Q: One arginine on a target helix is touched by several residues of the starting nanobody. What protein does it belong to?

A: A Meloidogyne protein containing a No apical meristem-associated C-terminal domain, possibly shown only in part. Every structure and outcome here is computed, and none is measured.

Q: These are the sequences, each numbered sequentially along its chain.

Target: MEKALDHKLRNLKKRQQRLLQLKADNDSGEIKLDSKQIEALSKLDEIKLQIDSIEELQKLNVKQFKDYKKEMKAYERQRNKMDVGGS

Starting nanobody: QVQLVESGGGLVQAGGSLKVSCAASGRSVSDYSMAWFRQAPGKEREFVSGIYGGGSTYYADSVKGRFTISRDNTKNTVSLQMDSLKPEDTAVYYCAADDFPDILLIHPELYDYWGQGTQVTVSS

In silico complex, binder last:
């Protein structure tokens, strides 16, 4: 889960970088956008939304993982007390 | 990962024609935006022509009407047919690929995959 989200996030950010470069080149007059480039640029807002959504999921996953580690540590301390009696 | 190898460079007289080819291995050329760049002695690498994964083509103004980019998915190659060659076309020609087949860029620093280049020399 975490590695899959990281991979998707890097891919989306790389695509965003390329689209922002296309926009900058057009704004400076270095290129004129063709119809394929205009279509690709139309997806910038969708890409930003996807990036924001994945970053929010990653925040939730970090909190959930920290909570899991706390619970496992408490469980292991309780199990160790029981094992001293029966090991 | 895609590996790219250019071939077909050589010496040609001004007004002549030459075809350079880029053989790809590892993945299909249609999975990428493919581009030709060239670098003349003492100059920066410059965009020549590109082809989207979907097959649409794009040309630098300096080569429009003289150069034709094409793709052969069966041979997994991208080719550049260069007609009406000028001494100013003398350069090392590089094949490059970008991971986004729907985005075609003119900036060489944004391309991750490169061939070793093939020399094209146009004599007057």
């Amino acid at each position: 889960m975490e590695k899959a989200l990281d991979h998707k996030l890097r891919n989306l950010k790389k695509r965003q970088q390329r689209l922002l470069q296309l926009k900058a080149d057009n704004d400076s007059g270095e290129i004129k956008l063709d119809s394929k480039q205009i279509e690709a640029l139309s997806k910038l807002d969708e890409i930003k939304l996807q990036i924001d959504s994945i970053e929010e999921l990653q925040k939730l996953n970090v909190k959930q993982f920290k909570d899991y580690k706390k619970e496992m540590k408490a469980y292991e301390r309780q199990r160790n007390k029981m094992d001293v009696g029966g090991s | 990962q895609v590996q790219l190898v250019e071939s077909g460079g050589g010496l040609v007289q001004a007004g002549g024609s030459l075809k350079v080819s880029c053989a790809a291995s590892g993945r299909s050329v249609s999975d990428y935006s493919m581009a030709w760049f060239r670098q003349a002695p003492g100059k920066e690498r410059e965009f020549v022509s590109g082809i989207y994964g979907g097959g649409s083509t794009y040309y630098a103004d300096s080569v429009k009407g003289r150069f034709t980019i094409s793709r052969d998915n069966t041979k997994n190659t991208v080719s550049l047919q260069m007609d009406s060659l000028k001494p100013e076309d003398t350069a090392v020609y590089y094949c490059a690929a970008d991971d986004f087949p729907d985005i075609l860029l003119i900036h060489p620093e944004l391309y991750d995959y490169w061939g070793q280049g093939t020399q094209v020399t146009v004599s007057s």

How do they meet?

A: That arginine is Arg18. The nanobody's CDR3 lies along its helix, while CDR2 reaches the target's Asp34 and Lys36.

Q: What does arginine in place of the nanobody's His107, in CDR3, do?

A: It brings a predicted gain and becomes the current lead. Histidine hydrogen-bonds to the target's Gln21 and Asp25. Arginine still rests against both and forms salt bridges with Asp25 and Glu30, so its reach and positive charge probably suit this acidic patch.

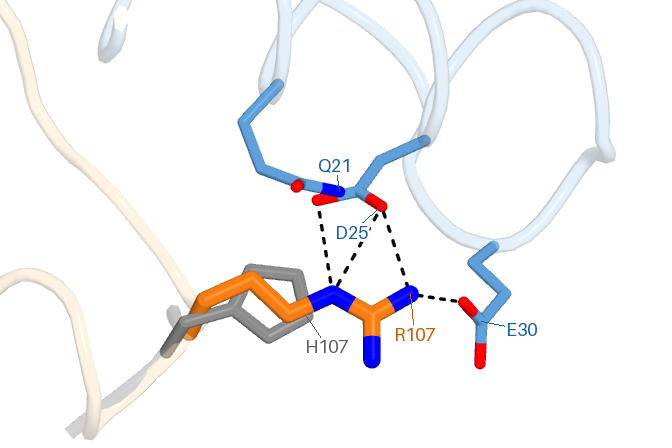
Arginine in place of His107, with the old side chain gray, the new orange, and target Gln21, Asp25 and Glu30 blue. Here and below, any dashes link polar atoms that lie close in one sampled model; a bond that most other predictions lack is treated as absent in the text.

Q: How about phenylalanine in place of CDR2's Tyr52, with serine in place of CDR3's Leu104?

A: The predicted loss is large, with no reliable pose. Tyr52 hydrogen-bonds to the target's Asp34, which phenylalanine's ring cannot do. Leu104 bonds to target Gln37 through its backbone, which serine might position differently. Either swap could be responsible.

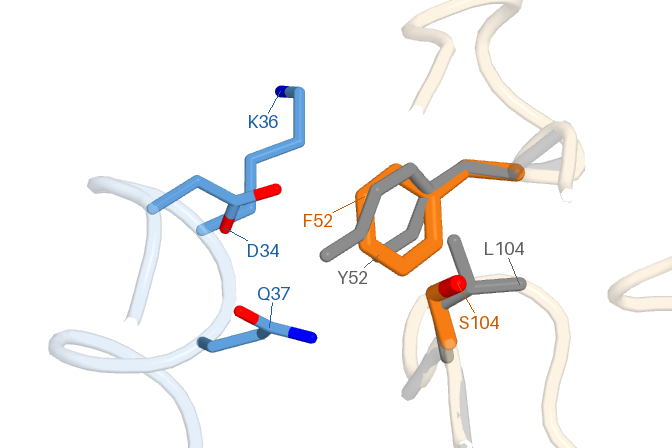
Phenylalanine 52 and serine 104, overlaid on the earlier pose by target Asp34, Lys36 and Gln37.

Q: And glutamate in place of Tyr52, alone?

A: This candidate is a far poorer predicted binder and cannot be placed confidently. It removes a ring lying against the target's Asp34 and Lys36, and its negative charge may repel Asp34.

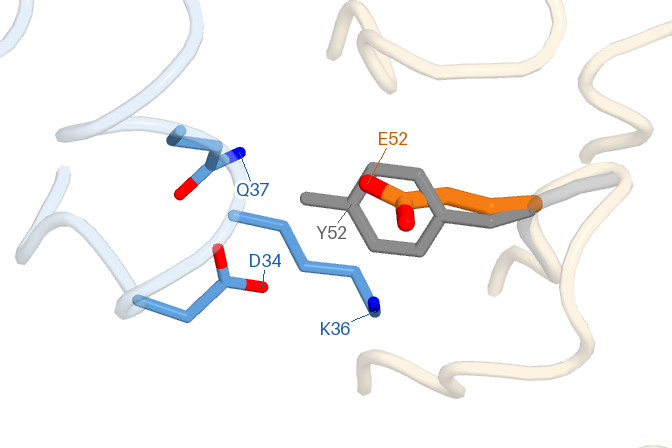
Glutamate 52 on the earlier pose, near target Asp34, Lys36 and Gln37.

Q: What about glutamine in place of CDR2's Ser56, and aspartate in place of CDR3's Ile103?

A: A large predicted loss follows, and the pose is uncertain. Ser56 touches the target's Lys36, while Ile103 nestles against Arg15, Arg18 and Leu19. Burying a charge there could be costly, though the swaps cannot be separated.

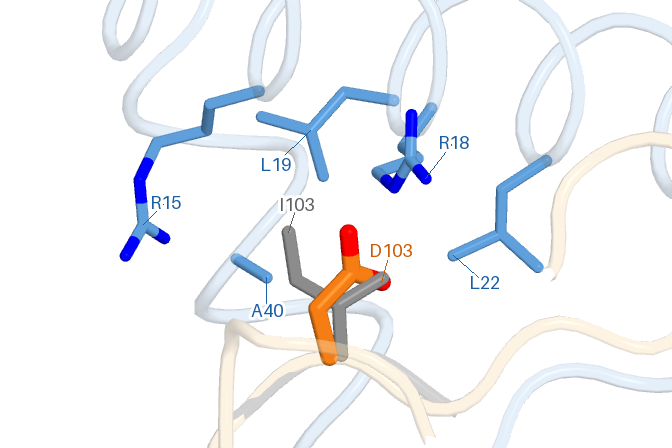
Aspartate 103 on the earlier pose, by target Arg15, Arg18 and Leu19.

Q: Take arginine in place of Tyr52, with tyrosine in place of CDR3's Leu110.

A: That is a much poorer predicted binder, without a dependable pose. Arginine would put positive charge near the target's Lys36, and tyrosine adds bulk where leucine meets target Gln17 and Gln21. Either might disturb the fit.

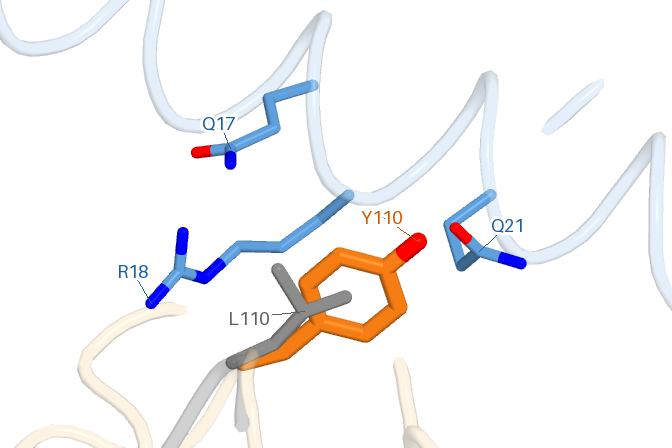
Tyrosine 110 on the earlier pose, beside target Gln17, Arg18 and Gln21.

Q: What comes of isoleucine in place of Leu104 and arginine in place of Glu109, both in CDR3?

A: The pair gives a predicted gain and is carried forward. Isoleucine keeps the backbone bond to the target's Gln37. Arginine grazes target Gln21, where glutamate has no lasting contact, and the nanobody's Ile106 gains contact with Glu30. These small changes do not clearly explain the gain.

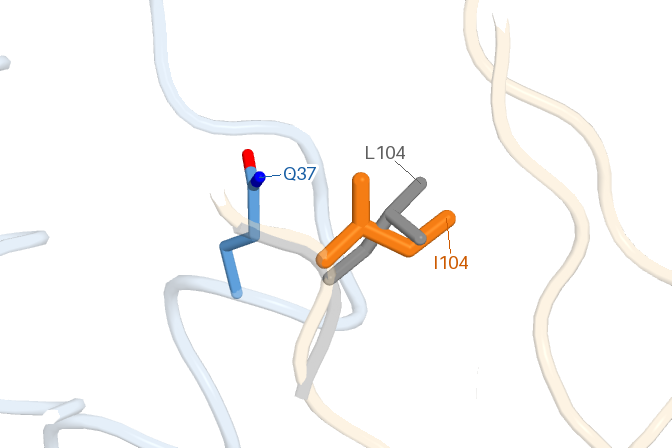
Isoleucine in place of Leu104, beside target Gln37.

Q: How does tryptophan in place of CDR3's Asp102 fare?

A: It is a far poorer predicted binder, with no trustworthy pose. Aspartate forms a salt bridge with the target's Arg15. Losing that charge pairing, adding a bulky ring, or both could explain it.

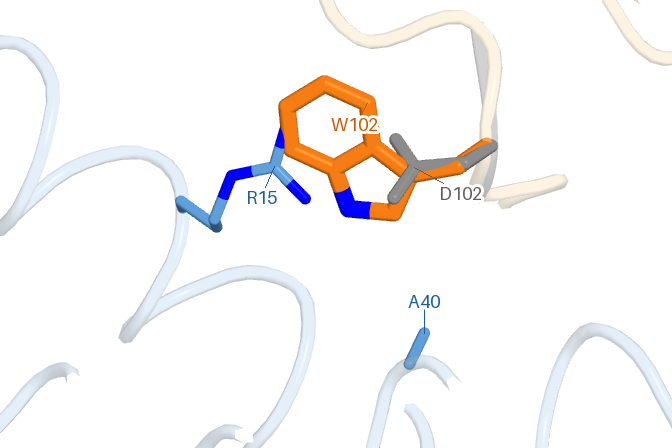
Tryptophan 102 on the earlier pose, near target Arg15 and Ala40.

Q: Suppose threonine goes in place of CDR3's Asp98, and tyrosine in place of Leu110?

A: The result is a predicted loss. Threonine only brushes the target's Arg18, giving up aspartate's salt bridge, and the nanobody's Tyr58, Phe100 and Ile106 shed contacts. Tyrosine keeps the backbone bond to Arg18 and adds a hydrogen bond to target Gln21, so the missing charge is the likelier, though unproven, cause.

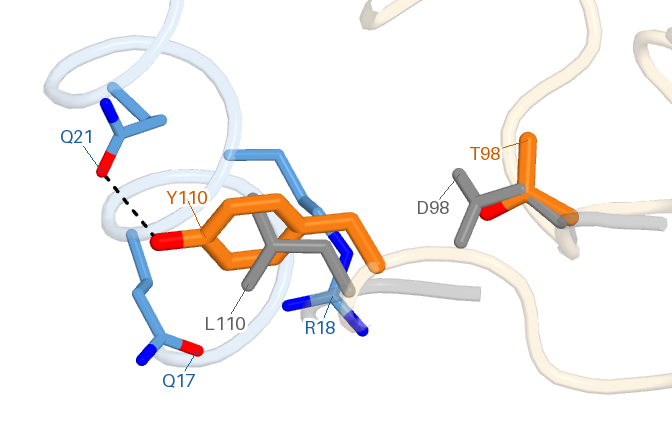
Threonine 98 and tyrosine 110, by target Gln17, Arg18 and Gln21.

Q: What of leucine in place of CDR3's Phe100, with tyrosine in place of Asp102?

A: They produce a large predicted loss and no convincing pose. Phenylalanine spreads across the target's Asn11, Lys14, Arg15 and Arg18, a surface leucine would probably cover less well. Tyrosine also forfeits the salt bridge to Arg15.

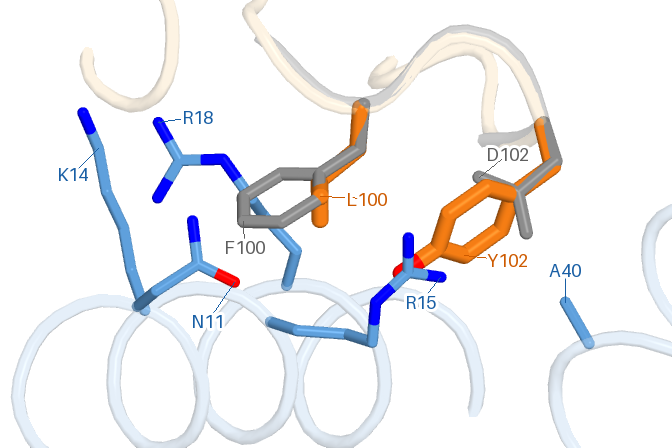
Leucine 100 and tyrosine 102 on the earlier pose, by target Asn11, Lys14, Arg15 and Arg18.

Q: And lysine in place of CDR3's Ile106?

A: It makes a much poorer predicted binder. Isoleucine lies against the target's Asp25 and Glu30, yet lysine pairs with neither acid and touches Ile31, while the nanobody's Tyr58 loses its Ile31 contact. Compact nonpolar shape seems more useful here than opposite charge.

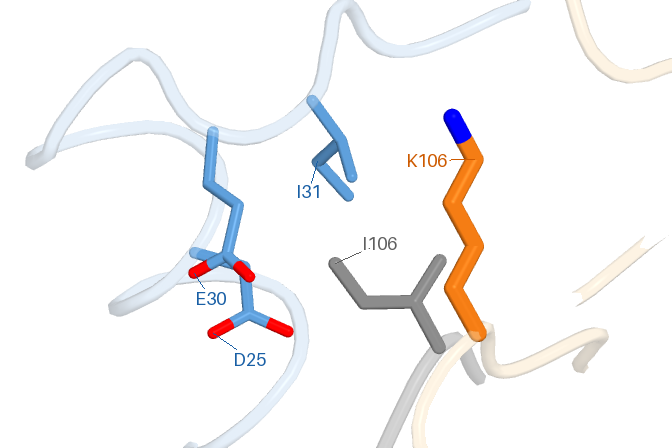
Lysine in place of Ile106, among target Asp25, Glu30 and Ile31.

Q: What happens with phenylalanine in place of Tyr52 and isoleucine in place of Tyr58, both in CDR2?

A: Predicted binding is about level, so the current lead stays. Phenylalanine loses the hydrogen bond but still rests on the target's Asp34. Isoleucine gives up tyrosine's contact with target Ile31 and its bond to the Lys32 backbone. Both hydroxyls appear dispensable, which casts suspicion on serine 104 in the earlier phenylalanine candidate.

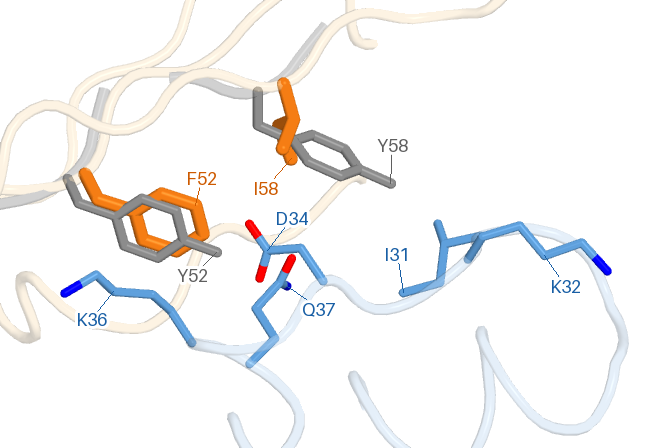
Phenylalanine 52 and isoleucine 58, near target Ile31, Lys32, Asp34 and Gln37.

Q: Consider tyrosine in place of Asp98, with leucine in place of Phe100.

A: The predicted loss is large, and no pose is credible. The candidate removes both a salt bridge and an aromatic ring from the target's Arg18, and their separate costs are unknown.

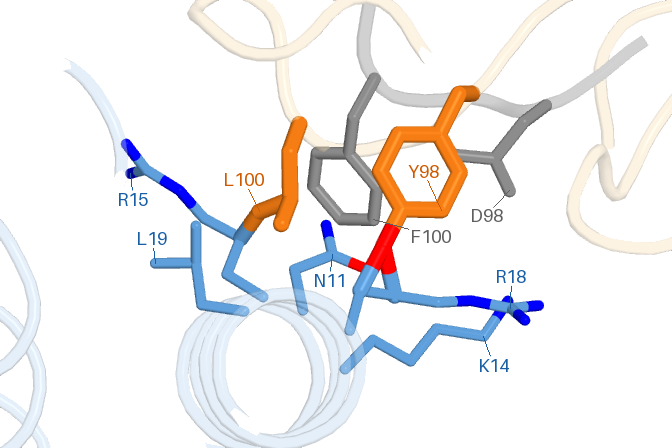
Tyrosine 98 and leucine 100 on the earlier pose, by target Lys14, Arg15 and Arg18.

Q: What about aspartate in place of CDR2's Gly54, and glycine in place of CDR3's Leu105?

A: This is a better predicted binder and becomes the current lead. Aspartate forms a salt bridge with the target's Lys36 from a position previously without steady contact. Glycine surrenders leucine's contact with target Arg18, and the nanobody's Asp98 packs less against that arginine. The new bridge plausibly helps, but neither swap is isolated.

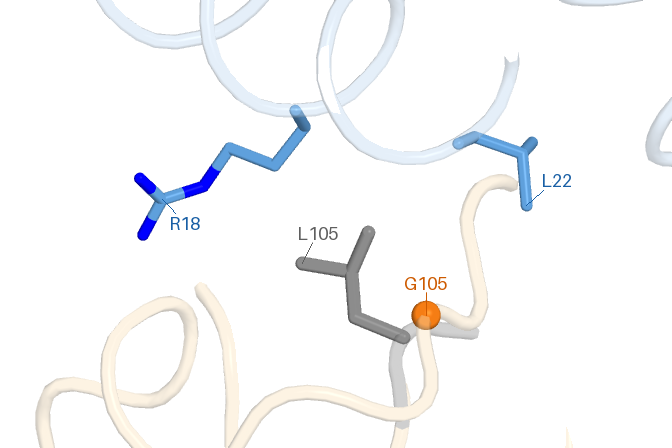
Glycine in place of Leu105, near target Arg18 and Leu22.

Q: How do tryptophan in place of Arg109 and isoleucine in place of Leu110 compare?

A: There is no clear predicted gain or loss, and neither is kept. Tryptophan just skims the target's Gln21, to which arginine hydrogen-bonds in the current lead. Isoleucine preserves the backbone bond to target Arg18, an interaction that needs no particular side chain.

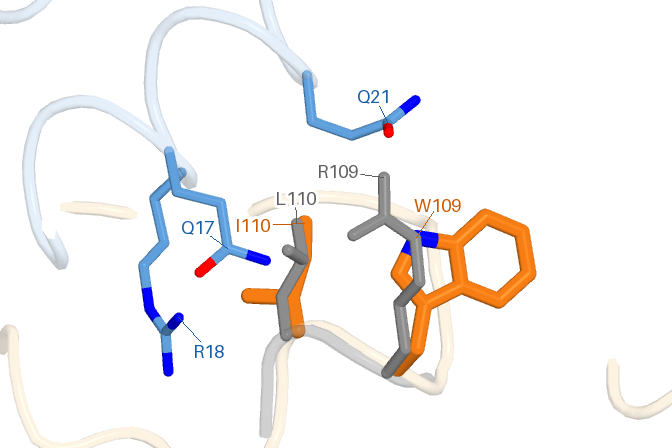
Tryptophan 109 and isoleucine 110, beside target Gln17, Arg18 and Gln21.

Q: And aspartate in place of Tyr58, with leucine in place of Arg107?

A: The candidate is a far poorer predicted binder, its pose unresolved. Leucine cannot replace arginine's bridges to the target's Asp25 and Glu30, and aspartate brings like charge near target Asp34. Both may hurt.

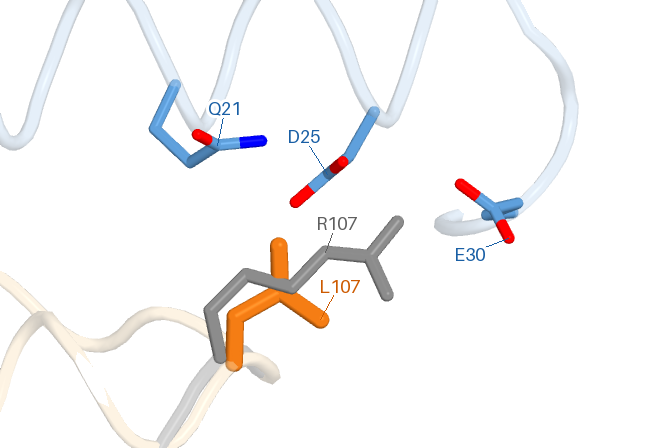
Leucine 107 on the earlier pose, by target Gln21, Asp25 and Glu30.

Q: Take methionine in place of Asp102, with asparagine in place of Ile103.

A: A large predicted loss results, with no reliable placement. The salt bridge to the target's Arg15 is removed, and a polar amide replaces the nonpolar contact with Leu19. Their shares cannot be told apart.

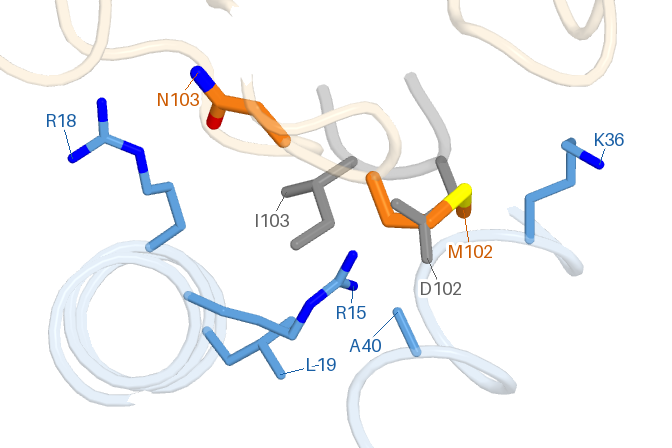
Methionine 102 and asparagine 103 on the earlier pose, by target Arg15, Arg18 and Leu19.

Q: What does methionine in place of Tyr58 do, with glutamine in place of Arg109?

A: Predicted binding hardly moves, and the current lead stands. Methionine touches the target's Gln37 instead of Ile31, Lys32 and Asp34, and glutamine loses the bond to Gln21. The nanobody's Ile106 and Arg107 also lose contact with target Glu30. The contacts do not explain why this costs so little.

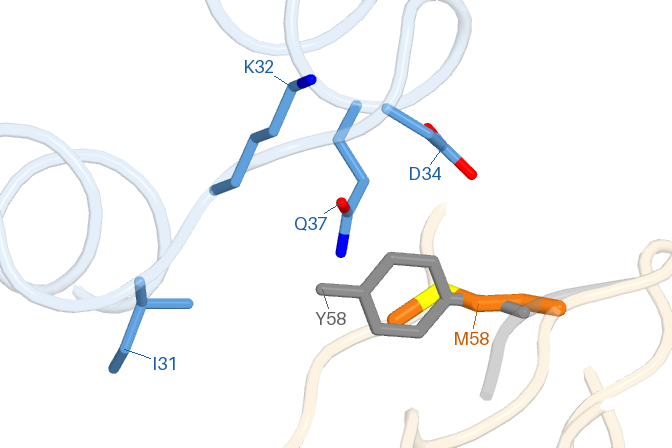
Methionine in place of Tyr58, near target Ile31, Lys32, Asp34 and Gln37.

Q: Which design is best overall?

A: The one carrying Asp54, Ile104, Gly105, Arg107 and Arg109. It is a far better predicted binder than the start, with a moderately confident modelled interface.

Final nanobody: QVQLVESGGGLVQAGGSLKVSCAASGRSVSDYSMAWFRQAPGKEREFVSGIYGDGSTYYADSVKGRFTISRDNTKNTVSLQMDSLKPEDTAVYYCAADDFPDIIGIRPRLYDYWGQGTQVTVSS

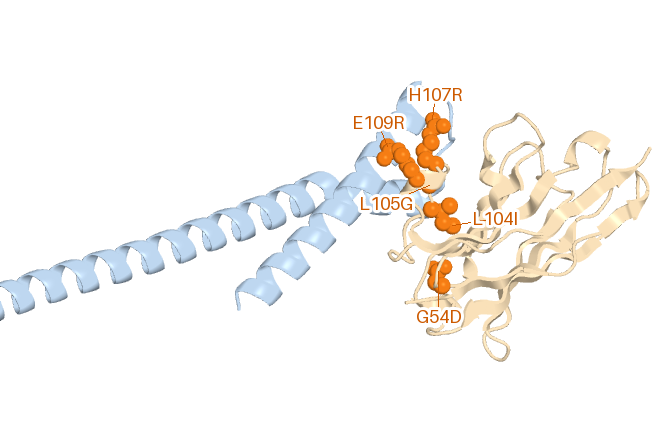
The final complex, target pale blue and nanobody pale orange, with changed side chains as orange spheres.

Q: What does this target want from a binder?

A: The predictions favor matching its charges locally. Nanobody aspartates at 98, 99, 102 and 112 meet the target's Lys14, Arg15 and Arg18, another at 54 meets Lys36, and arginine at 107 reaches Asp25 and Glu30. They also favor aromatic rings at 52 and 100 and branched nonpolar side chains at 103, 104 and 106, although several of these preferences rest on paired swaps. Positions 58, 109 and 110 appear more forgiving, and 105 can do without a side chain. The predictions argue against removing the acids at 98 or 102, placing charge at 52 or 106, and making 103 polar.